User: The target is a NIPSNAP family protein from an unclassified Pseudomonas, possibly just one domain of it.

Target sequence: MITCHLKYQIDPYQIEAFEHYSKLWIGIVNRMGGTHHGYFLPAEGASNVAYCLFSFPSLSDYERYRKESETDPECISTFALAQEKRFIVSSERTFLRPVLD

Starting antibody Fv, with heavy (H:) and light (L:) chains each numbered sequentially: VH: EVQLQESGPSLVKPSQTLSLTCSVTGDSITRGNWSWIRKFPGNKLEYMGYISLEGFTYYHPSLKSRISITRDTSKNQYYLQLNSVTTEDTATYYCASNPTGVWGAGTTVTVSS VL: DIVLTQSPATLSVTPGDSVSLSCRASQSILIFFHWYQQKSHESPRLLIKYADELDSGIPSRFSGSGSGTDFTLSINSVETEDFGMYFCQQKFGFFTTFGGGTKLEIK

Structure prediction before any mutation:
């Protein structure tokens, strides 16, 4: 199992748009063979930092997911939404080995 | 502010190639997706295709054998070519920025002998 | 292909009336749905984006609602400049399609 950690720098004036985007991606990852562990939006402290975590059984499953997302209508439309609204300033993606039990 | 302007012939003979130019000002064509759309007599709109910010092209399946969309980034222009036209290709042709963007004023093209 | 079916084809009203225009998609398109207005001899103008967001400069008498397959454009107290054609558009995935249009005309 491999876990992807994402750290987002977001536009603090567009938190609602980012939240909507997040809900779409939770559904997409779960539908496309992954397990989404959630998005974590600002509550206290920095107003412009968010995180998410999701897992796939292996890096090869993650690679297949990425290739399939290039032609998935919901993925295409969700990426286009983010490009138009520009609520993501930057992101940092890290792959981790989970220790659960 | 983004502005788009269509240019090209208003009359094309059947079996010839229709060629149109879209001139874009106020943004770079490398920063978005750029579309061609046409409106037939009777007010039916048809999405013809687009060229992506990376330069990849996507065409409506019904036109795939006859259509070509290209660009010239140095001129900030993109182009439509539609081969083997018939009278059924008579329409007003629009260029448009993707997806909630601005449309050009449109150019009416008549296909007639 | 995702088909958009607009109804009614023609809507005749008096200025001041409130109206609703319908658009139905042949499959779910979530919120990736937009409304355009086109007056005679003009290019289409975006009114509503993502089902319910007014575009900049659009009067508040216009509103959109719906998600999935059923979408509605509402005009509260129609004004004389509102007469013309209304088109729905879907942008789900690579390819966009348009509805056949609704003509809003004076009674």
């Amino acid at each position: 199992m491999i876990t992807c950690h994402l750290k987002y720098q977001i536009d603090p004036y567009q938190i609602e748009a980012f939240e909507h985007y997040s809900k779409l991606w939770i559904g997409i990852v779960n539908r496309m063979g992954g397990t989404h562990h959630g998005y974590f939006l600002p509550a206290e402290g920095a107003s412009n930092v968010a995180y998410c975590l999701f897992s796939f059984p292996s890096l090869s499953d993650y690679e297949r997911y990425r290739k399939e997302s290039e032609t998935d209508p919901e993925c295409i439309s969700t990426f286009a939404l983010a490009q138009e609204k520009r609520f993501i300033v930057s992101s940092e993606r890290t792959f981790l080995r989970p220790v659960l039990d | 502010e983004v502005q788009l302007q269509e240019s090209g012939p208003s009359l094309v003979k059947p079996s010839q190639t229709l060629s149109l130019t879209c001139s874009v000002t106020g943004d770079s064509i490398t920063r978005g997706n750029w579309s061609w759309i046409r409106k037939f007599p009777g007010n039916k709109l048809e999405y013809m295709g687009y060229i992506s910010l990376e330069g990849f092209t996507y065409y409506h399946p019904s036109l795939k054998s006859r259509i070509s969309i290209t660009r010239d980034t140095s001129k900030n222009q993109y182009y439509l070519q539609l081969n083997s036209v018939t009278t059924e290709d008579t329409a007003t042709y629009y260029c448009a920025s993707n997806p909630t963007g601005v449309w050009g004023a449109g150019t009416t093209v008549t296909v007639s002998s | 292909d995702i088909v958009l079916t607009q109804s009614p084809a023609t809507l005749s009203v008096t200025p001041g009336d409130s109206v609703s225009l319908s658009c139905r998609a042949s499959q779910s398109i979530l919120i990736f749905f937009h409304w355009y207005q086109q007056k005679s001899h003009e290019s289409p103008r975006l009114l509503i984006k993502y089902a319910d967001e007014l575009d900049s400069g659009i009067p508040s008498r216009f509103s959109g609602s719906g998600s999935g397959t059923d979408f509605t454009l509402s005009i509260n107290s129609v004004e004389t400049e509102d007469f013309g054609m209304y088109f729905c558009q879907q942008k789900f995935g690579f390819f966009t399609t348009f509805g056949g249009g609704t003509k809003l005309e004076i009674k």

Expert: All structures and effects described here are a model's predictions, unverified by experiment.

User: What does the first trial, L:Phe32→Trp + L:Phe94→Met, do?

Expert: It is predicted to impair binding severely. In CDR-L1, L:Phe32 rests against target Ser77 and Thr78, while L:Phe94 in CDR-L3 meets target Ile76. The variant has no reliable pose. Tryptophan may be too bulky, but either mutation could be responsible.

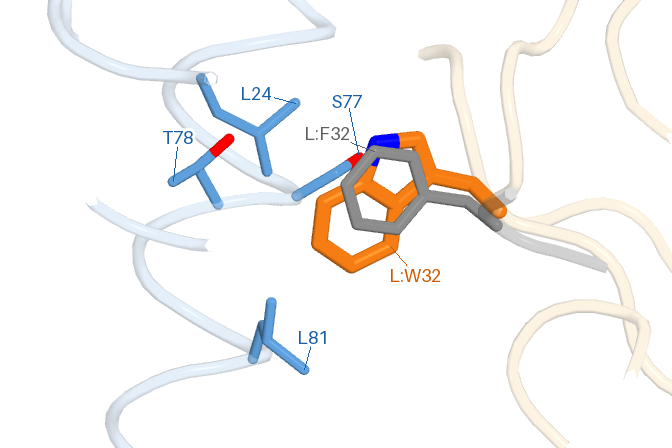
L:Phe32→Trp overlaid on the starting pose near target Ser77 and Thr78, with the old side chain gray, the new orange and target residues blue. These views use one predicted model apiece and draw its polar contacts as dashes; the text counts only contacts that most of the models share.

User: And L:Ile29→Val + L:Phe94→His?

Expert: This ranks far better and becomes the incumbent, the best design so far. L:His94 keeps the contact with target Ile76 using a smaller, more polar ring. Neither residue at L:29 steadily touches the target, and L:Ile31 loosens against target His20. These contacts don't explain the gain.

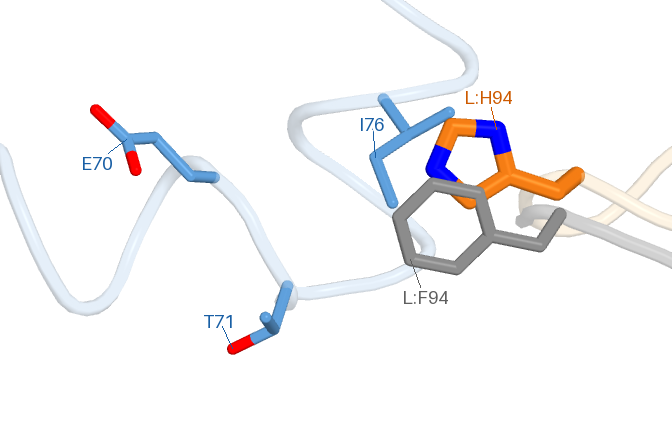
L:Phe94→His with target Glu70, Thr71 and Ile76.

User: What about H:Arg31→Pro + H:Asn33→Asp in CDR-H1?

Expert: Binding becomes much less likely, by the model. In the incumbent, H:Arg31 lies against target Arg86 and hydrogen-bonds to it through a backbone contact, while H:Asn33 hydrogen-bonds to target Gln83. The variant cannot be placed confidently. Proline restricts the backbone and aspartate lacks asparagine's side-chain donor, so either could disrupt these bonds.

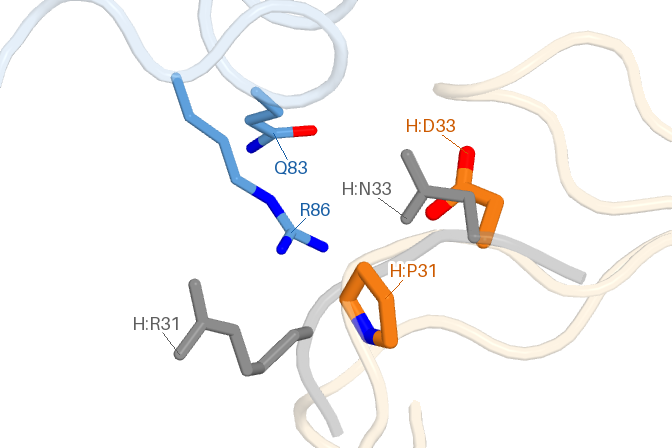
H:Arg31→Pro + H:Asn33→Asp overlaid on the incumbent's pose near target Gln83 and Arg86.

User: How does L:Gly93→Asn fare?

Expert: It ranks far worse. L:Gly93 makes a backbone hydrogen bond to Ser77 on a target helix, and with asparagine the pose becomes uncertain. That close approach probably leaves little room for a side chain, or needs glycine's flexibility.

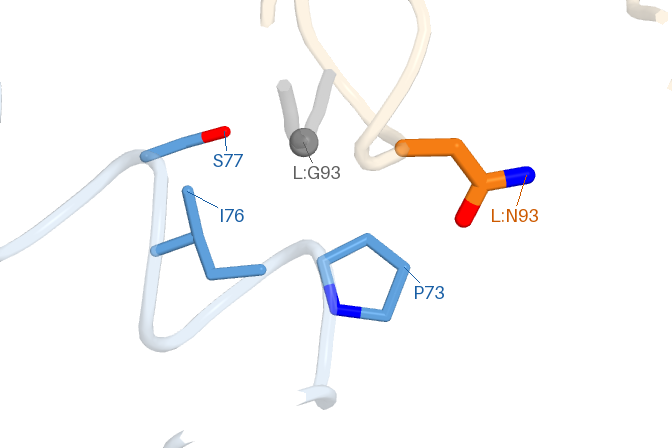
L:Gly93→Asn overlaid on the incumbent's pose near target Pro73, Ile76 and Ser77.

User: What happens with L:Ile31→Val + L:Tyr50→Trp?

Expert: The pair is predicted to diminish binding sharply. In CDR-L2, L:Trp50 still leans on target Leu81 but lacks tyrosine's hydrogen bond to target Glu84. The shorter L:Val31 gives up isoleucine's faint contact with target His20. Both losses may matter.

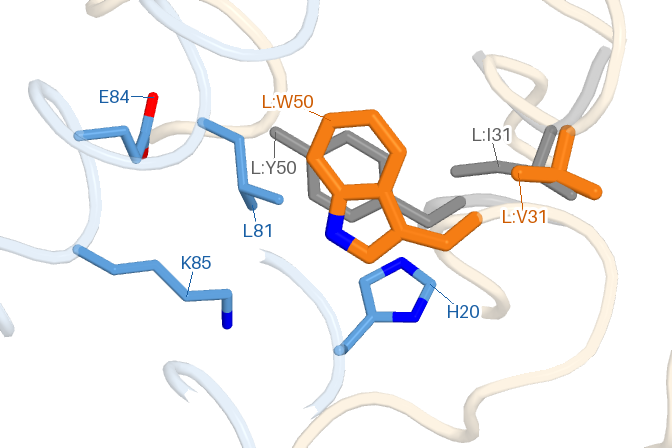
L:Ile31→Val + L:Tyr50→Trp with target His20, Leu81, Glu84 and Lys85.

User: And H:Thr100→Ser + L:Phe92→Ser?

Expert: This falls far below the incumbent in rank. L:Phe92 covers target Pro73 and Glu74, which little serine only grazes. In CDR-H3, H:Ser100 loses threonine's hydrogen bond to target Glu84 despite keeping a hydroxyl. L:Ile31 gains contact with target Leu24, but H:Asp27 loses its salt bridge to target Arg86, and H:Arg31 loses its packing and hydrogen bond there, suggesting a wider shift.

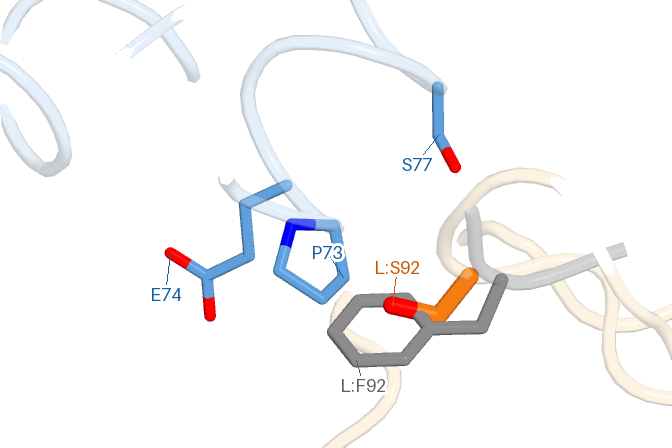
L:Phe92→Ser with target Pro73, Glu74 and Ser77.

User: What does H:Arg31→Gln do alone?

Expert: The model makes it far less likely to bind. Glutamine removes a positive charge close to target Arg86, yet no dependable pose emerges. Arginine's packing and hydrogen bonding may outweigh the repulsion, perhaps because H:Asp27 offsets the charge.

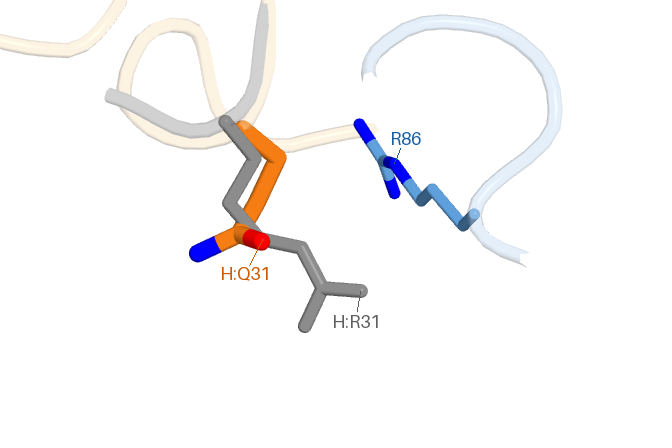
H:Arg31→Gln overlaid on the incumbent's pose beside target Arg86.

User: How about H:Thr100→Trp + L:Phe32→Gly?

Expert: A large drop in binding is predicted, with no trustworthy pose. Glycine removes the ring covering target Ser77 and Thr78, and tryptophan puts bulk where threonine hydrogen-bonds to target Glu84. A cavity, crowding or both could be the cause.

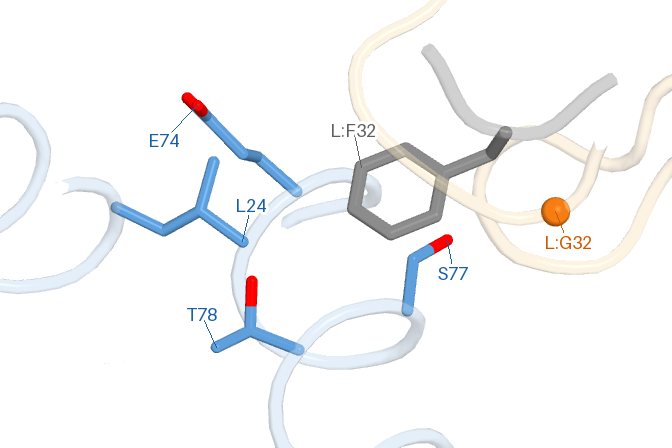
L:Phe32→Gly with target Leu24, Glu74, Ser77 and Thr78.

User: And L:Leu30→Phe + L:Phe32→Pro?

Expert: It ranks much worse. The incumbent sets L:Leu30 against target Glu74 and L:Phe32 against target Ser77 and Thr78; the variant's placement is unclear. Enlarging one side chain and swapping the other for proline may distort CDR-L1.

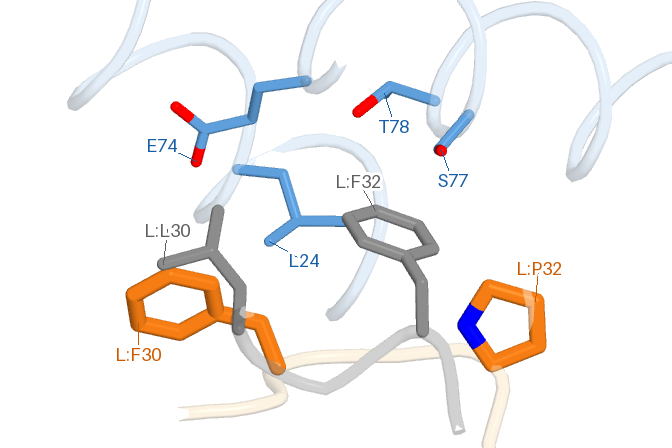
L:Leu30→Phe + L:Phe32→Pro with target Leu24, Glu74, Ser77 and Thr78.

User: What comes of L:Leu30→Ala + L:Tyr50→Phe?

Expert: Together they are predicted to impair binding greatly. Alanine hardly reaches target Glu74, where leucine fits closely. L:Phe50 contacts target Leu81 and Lys85 but has no hydroxyl for target Glu84. A new contact between L:Phe32 and target Leu24 apparently cannot compensate.

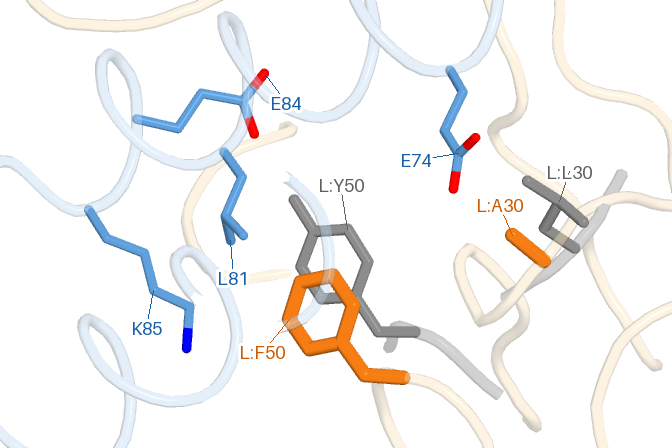
L:Leu30→Ala + L:Tyr50→Phe with target Glu74, Leu81, Glu84 and Lys85.

User: What about L:Phe32→His + L:Glu53→Thr?

Expert: By the model, binding is far less likely, and the pose is unresolved. Neutral threonine cannot replace the salt bridge from L:Glu53 to target Lys85. Histidine also brings a more polar ring to target Ser77 and Thr78. Their effects can't be separated.

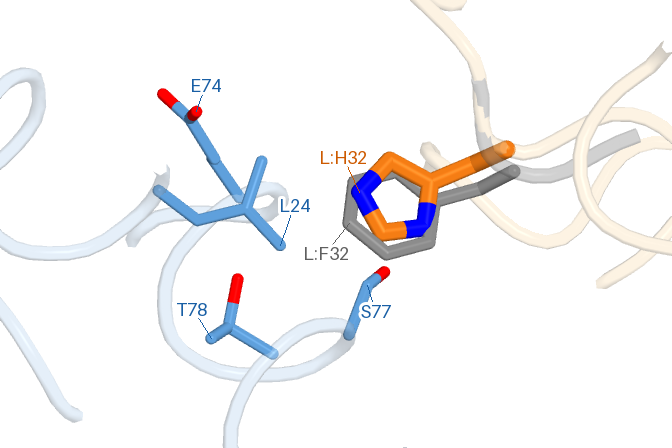
L:Phe32→His overlaid on the incumbent's pose near target Leu24, Glu74, Ser77 and Thr78.

User: And H:Arg31→Pro + H:Thr100→Val?

Expert: The ranking drops steeply, with no convincing pose. Valine resembles threonine in shape but lacks a hydroxyl to offer target Glu84. Proline cannot mimic arginine's long side chain against target Arg86, a loss that might suffice, given the glutamine result.

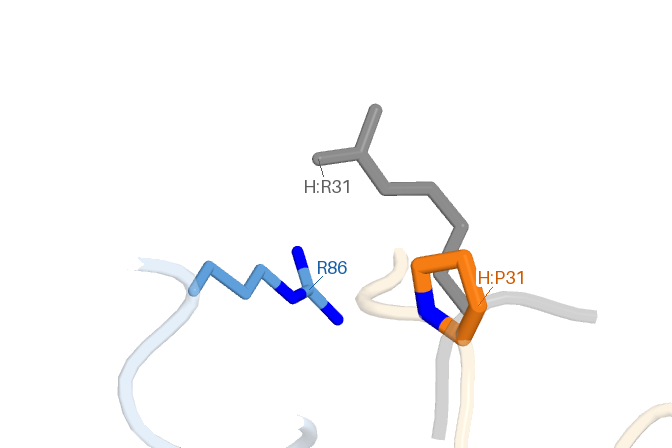
H:Arg31→Pro overlaid on the incumbent's pose beside target Arg86.

User: What does L:Ile31→Phe do?

Expert: It is predicted to improve binding and joins the incumbent. Isoleucine only brushes target His20, whereas phenylalanine settles against both His20 and Leu24 on the same helix. The larger hydrophobic side chain probably fills space that isoleucine leaves open.

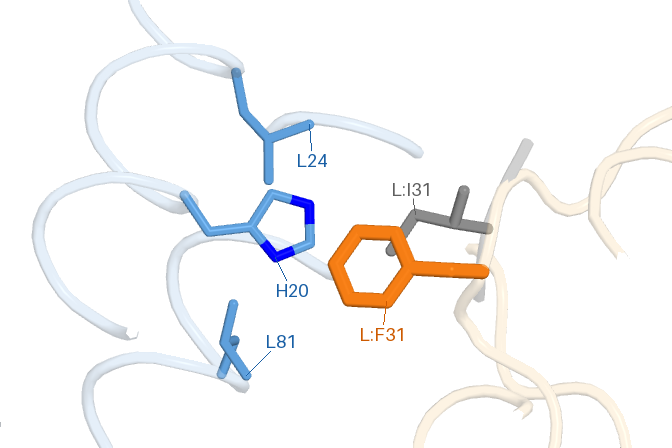
L:Ile31→Phe with target His20, Leu24 and Leu81.

User: How does H:Pro99→Val + L:Tyr50→Phe compare?

Expert: It ranks far worse. In CDR-H3, valine presses on target Glu84, which proline merely skims. L:Phe50 keeps target Leu81 and Lys85 but loses both packing and hydrogen bonding with Glu84, perhaps leaving that charge poorly satisfied. H:Arg31 also loses its hydrogen bond to target Arg86, and H:Asn33 and H:Leu53 lose their hold on target Gln83.

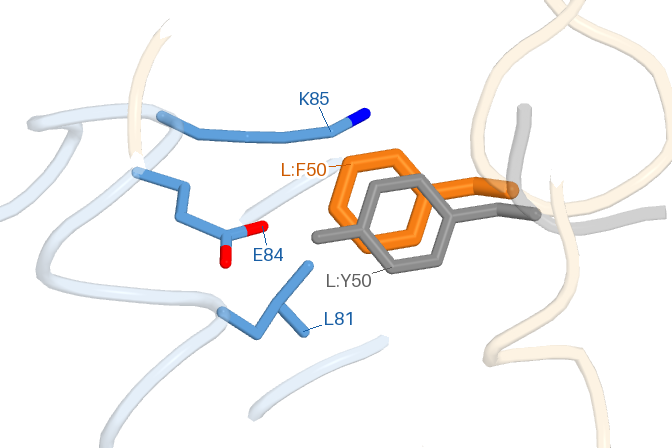
L:Tyr50→Phe with target Leu81, Glu84 and Lys85.

User: And L:Leu30→Arg + L:Glu53→Lys?

Expert: These are predicted to diminish binding drastically. Lysine replaces the salt-bridge partner of target Lys85 with a like charge, which probably repels it. Arginine could in principle pair with target Glu74, where leucine sits, but no reliable pose supports that.

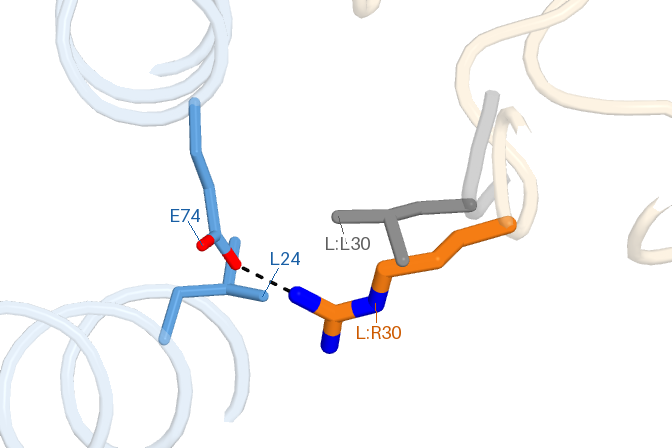
L:Leu30→Arg with target Leu24 and Glu74.

User: What about H:Pro99→Gly + L:Thr96→His?

Expert: The pair is predicted to boost binding, and both mutations are kept. Glycine, like proline, only skims target Glu84, and neither residue at L:96 in CDR-L3 steadily contacts the target. The contacts leave the gain unexplained, though altered loop shape is possible.

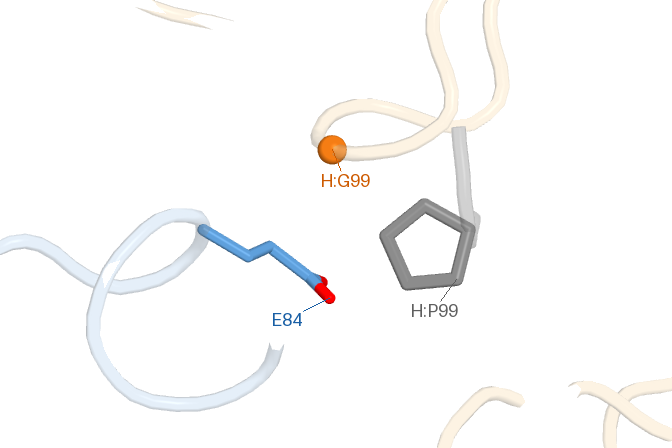
H:Pro99→Gly beside target Glu84, with the earlier binder overlaid on the variant's pose.

User: Which design is best overall, and what does this target want?

Expert: The best carries L:Ile29→Val + L:Ile31→Phe + L:Phe94→His + L:Thr96→His + H:Pro99→Gly. It ranks far better than the start, with a confidently predicted interface.

Final sequence: VH: EVQLQESGPSLVKPSQTLSLTCSVTGDSITRGNWSWIRKFPGNKLEYMGYISLEGFTYYHPSLKSRISITRDTSKNQYYLQLNSVTTEDTATYYCASNGTGVWGAGTTVTVSS VL: DIVLTQSPATLSVTPGDSVSLSCRASQSVLFFFHWYQQKSHESPRLLIKYADELDSGIPSRFSGSGSGTDFTLSINSVETEDFGMYFCQQKFGHFHTFGGGTKLEIK

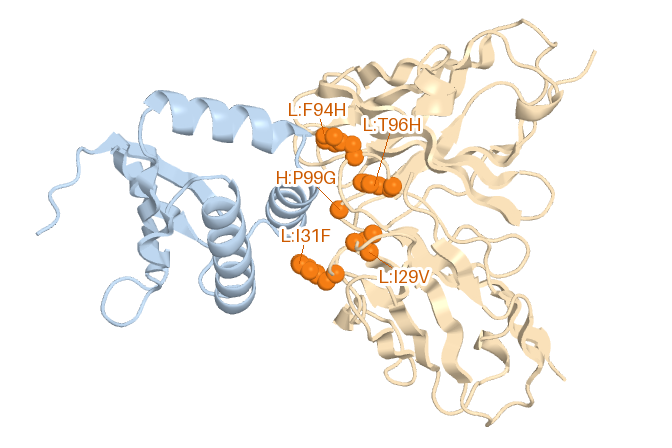
The final complex, with the target pale blue, the binder pale orange and side chains that differ from the start as orange spheres.

The predictions favor light-chain rings and hydrophobic side chains against the target's helices: L:Phe31 on His20 and Leu24, L:Leu30 on Glu74, L:Phe32 on Ser77 and Thr78, L:Phe92 on Pro73 and Glu74, and L:His94 on Ile76. L:Lys91 and L:Gly93 make backbone hydrogen bonds to target Ser77.

Farther along, they favor polar partners. L:Tyr50 hydrogen-bonds to target Glu84 while covering Leu81 and Lys85, and acidic L:Glu53 pairs with that lysine. H:Asn33 and H:Leu53 hold target Gln83, while H:Asp27 and H:Arg31 engage target Arg86.

The clearest things to avoid, each tested alone, are asparagine at L:93 and glutamine at H:31. Paired mutations also argue, less directly, against replacing L:Leu30, L:Phe32, L:Phe92 or H:Thr100, removing the L:Tyr50 hydroxyl, or losing the negative charge at L:53. The only gain traceable to a single mutation comes from putting a larger hydrophobic side chain at the loosely packed L:31.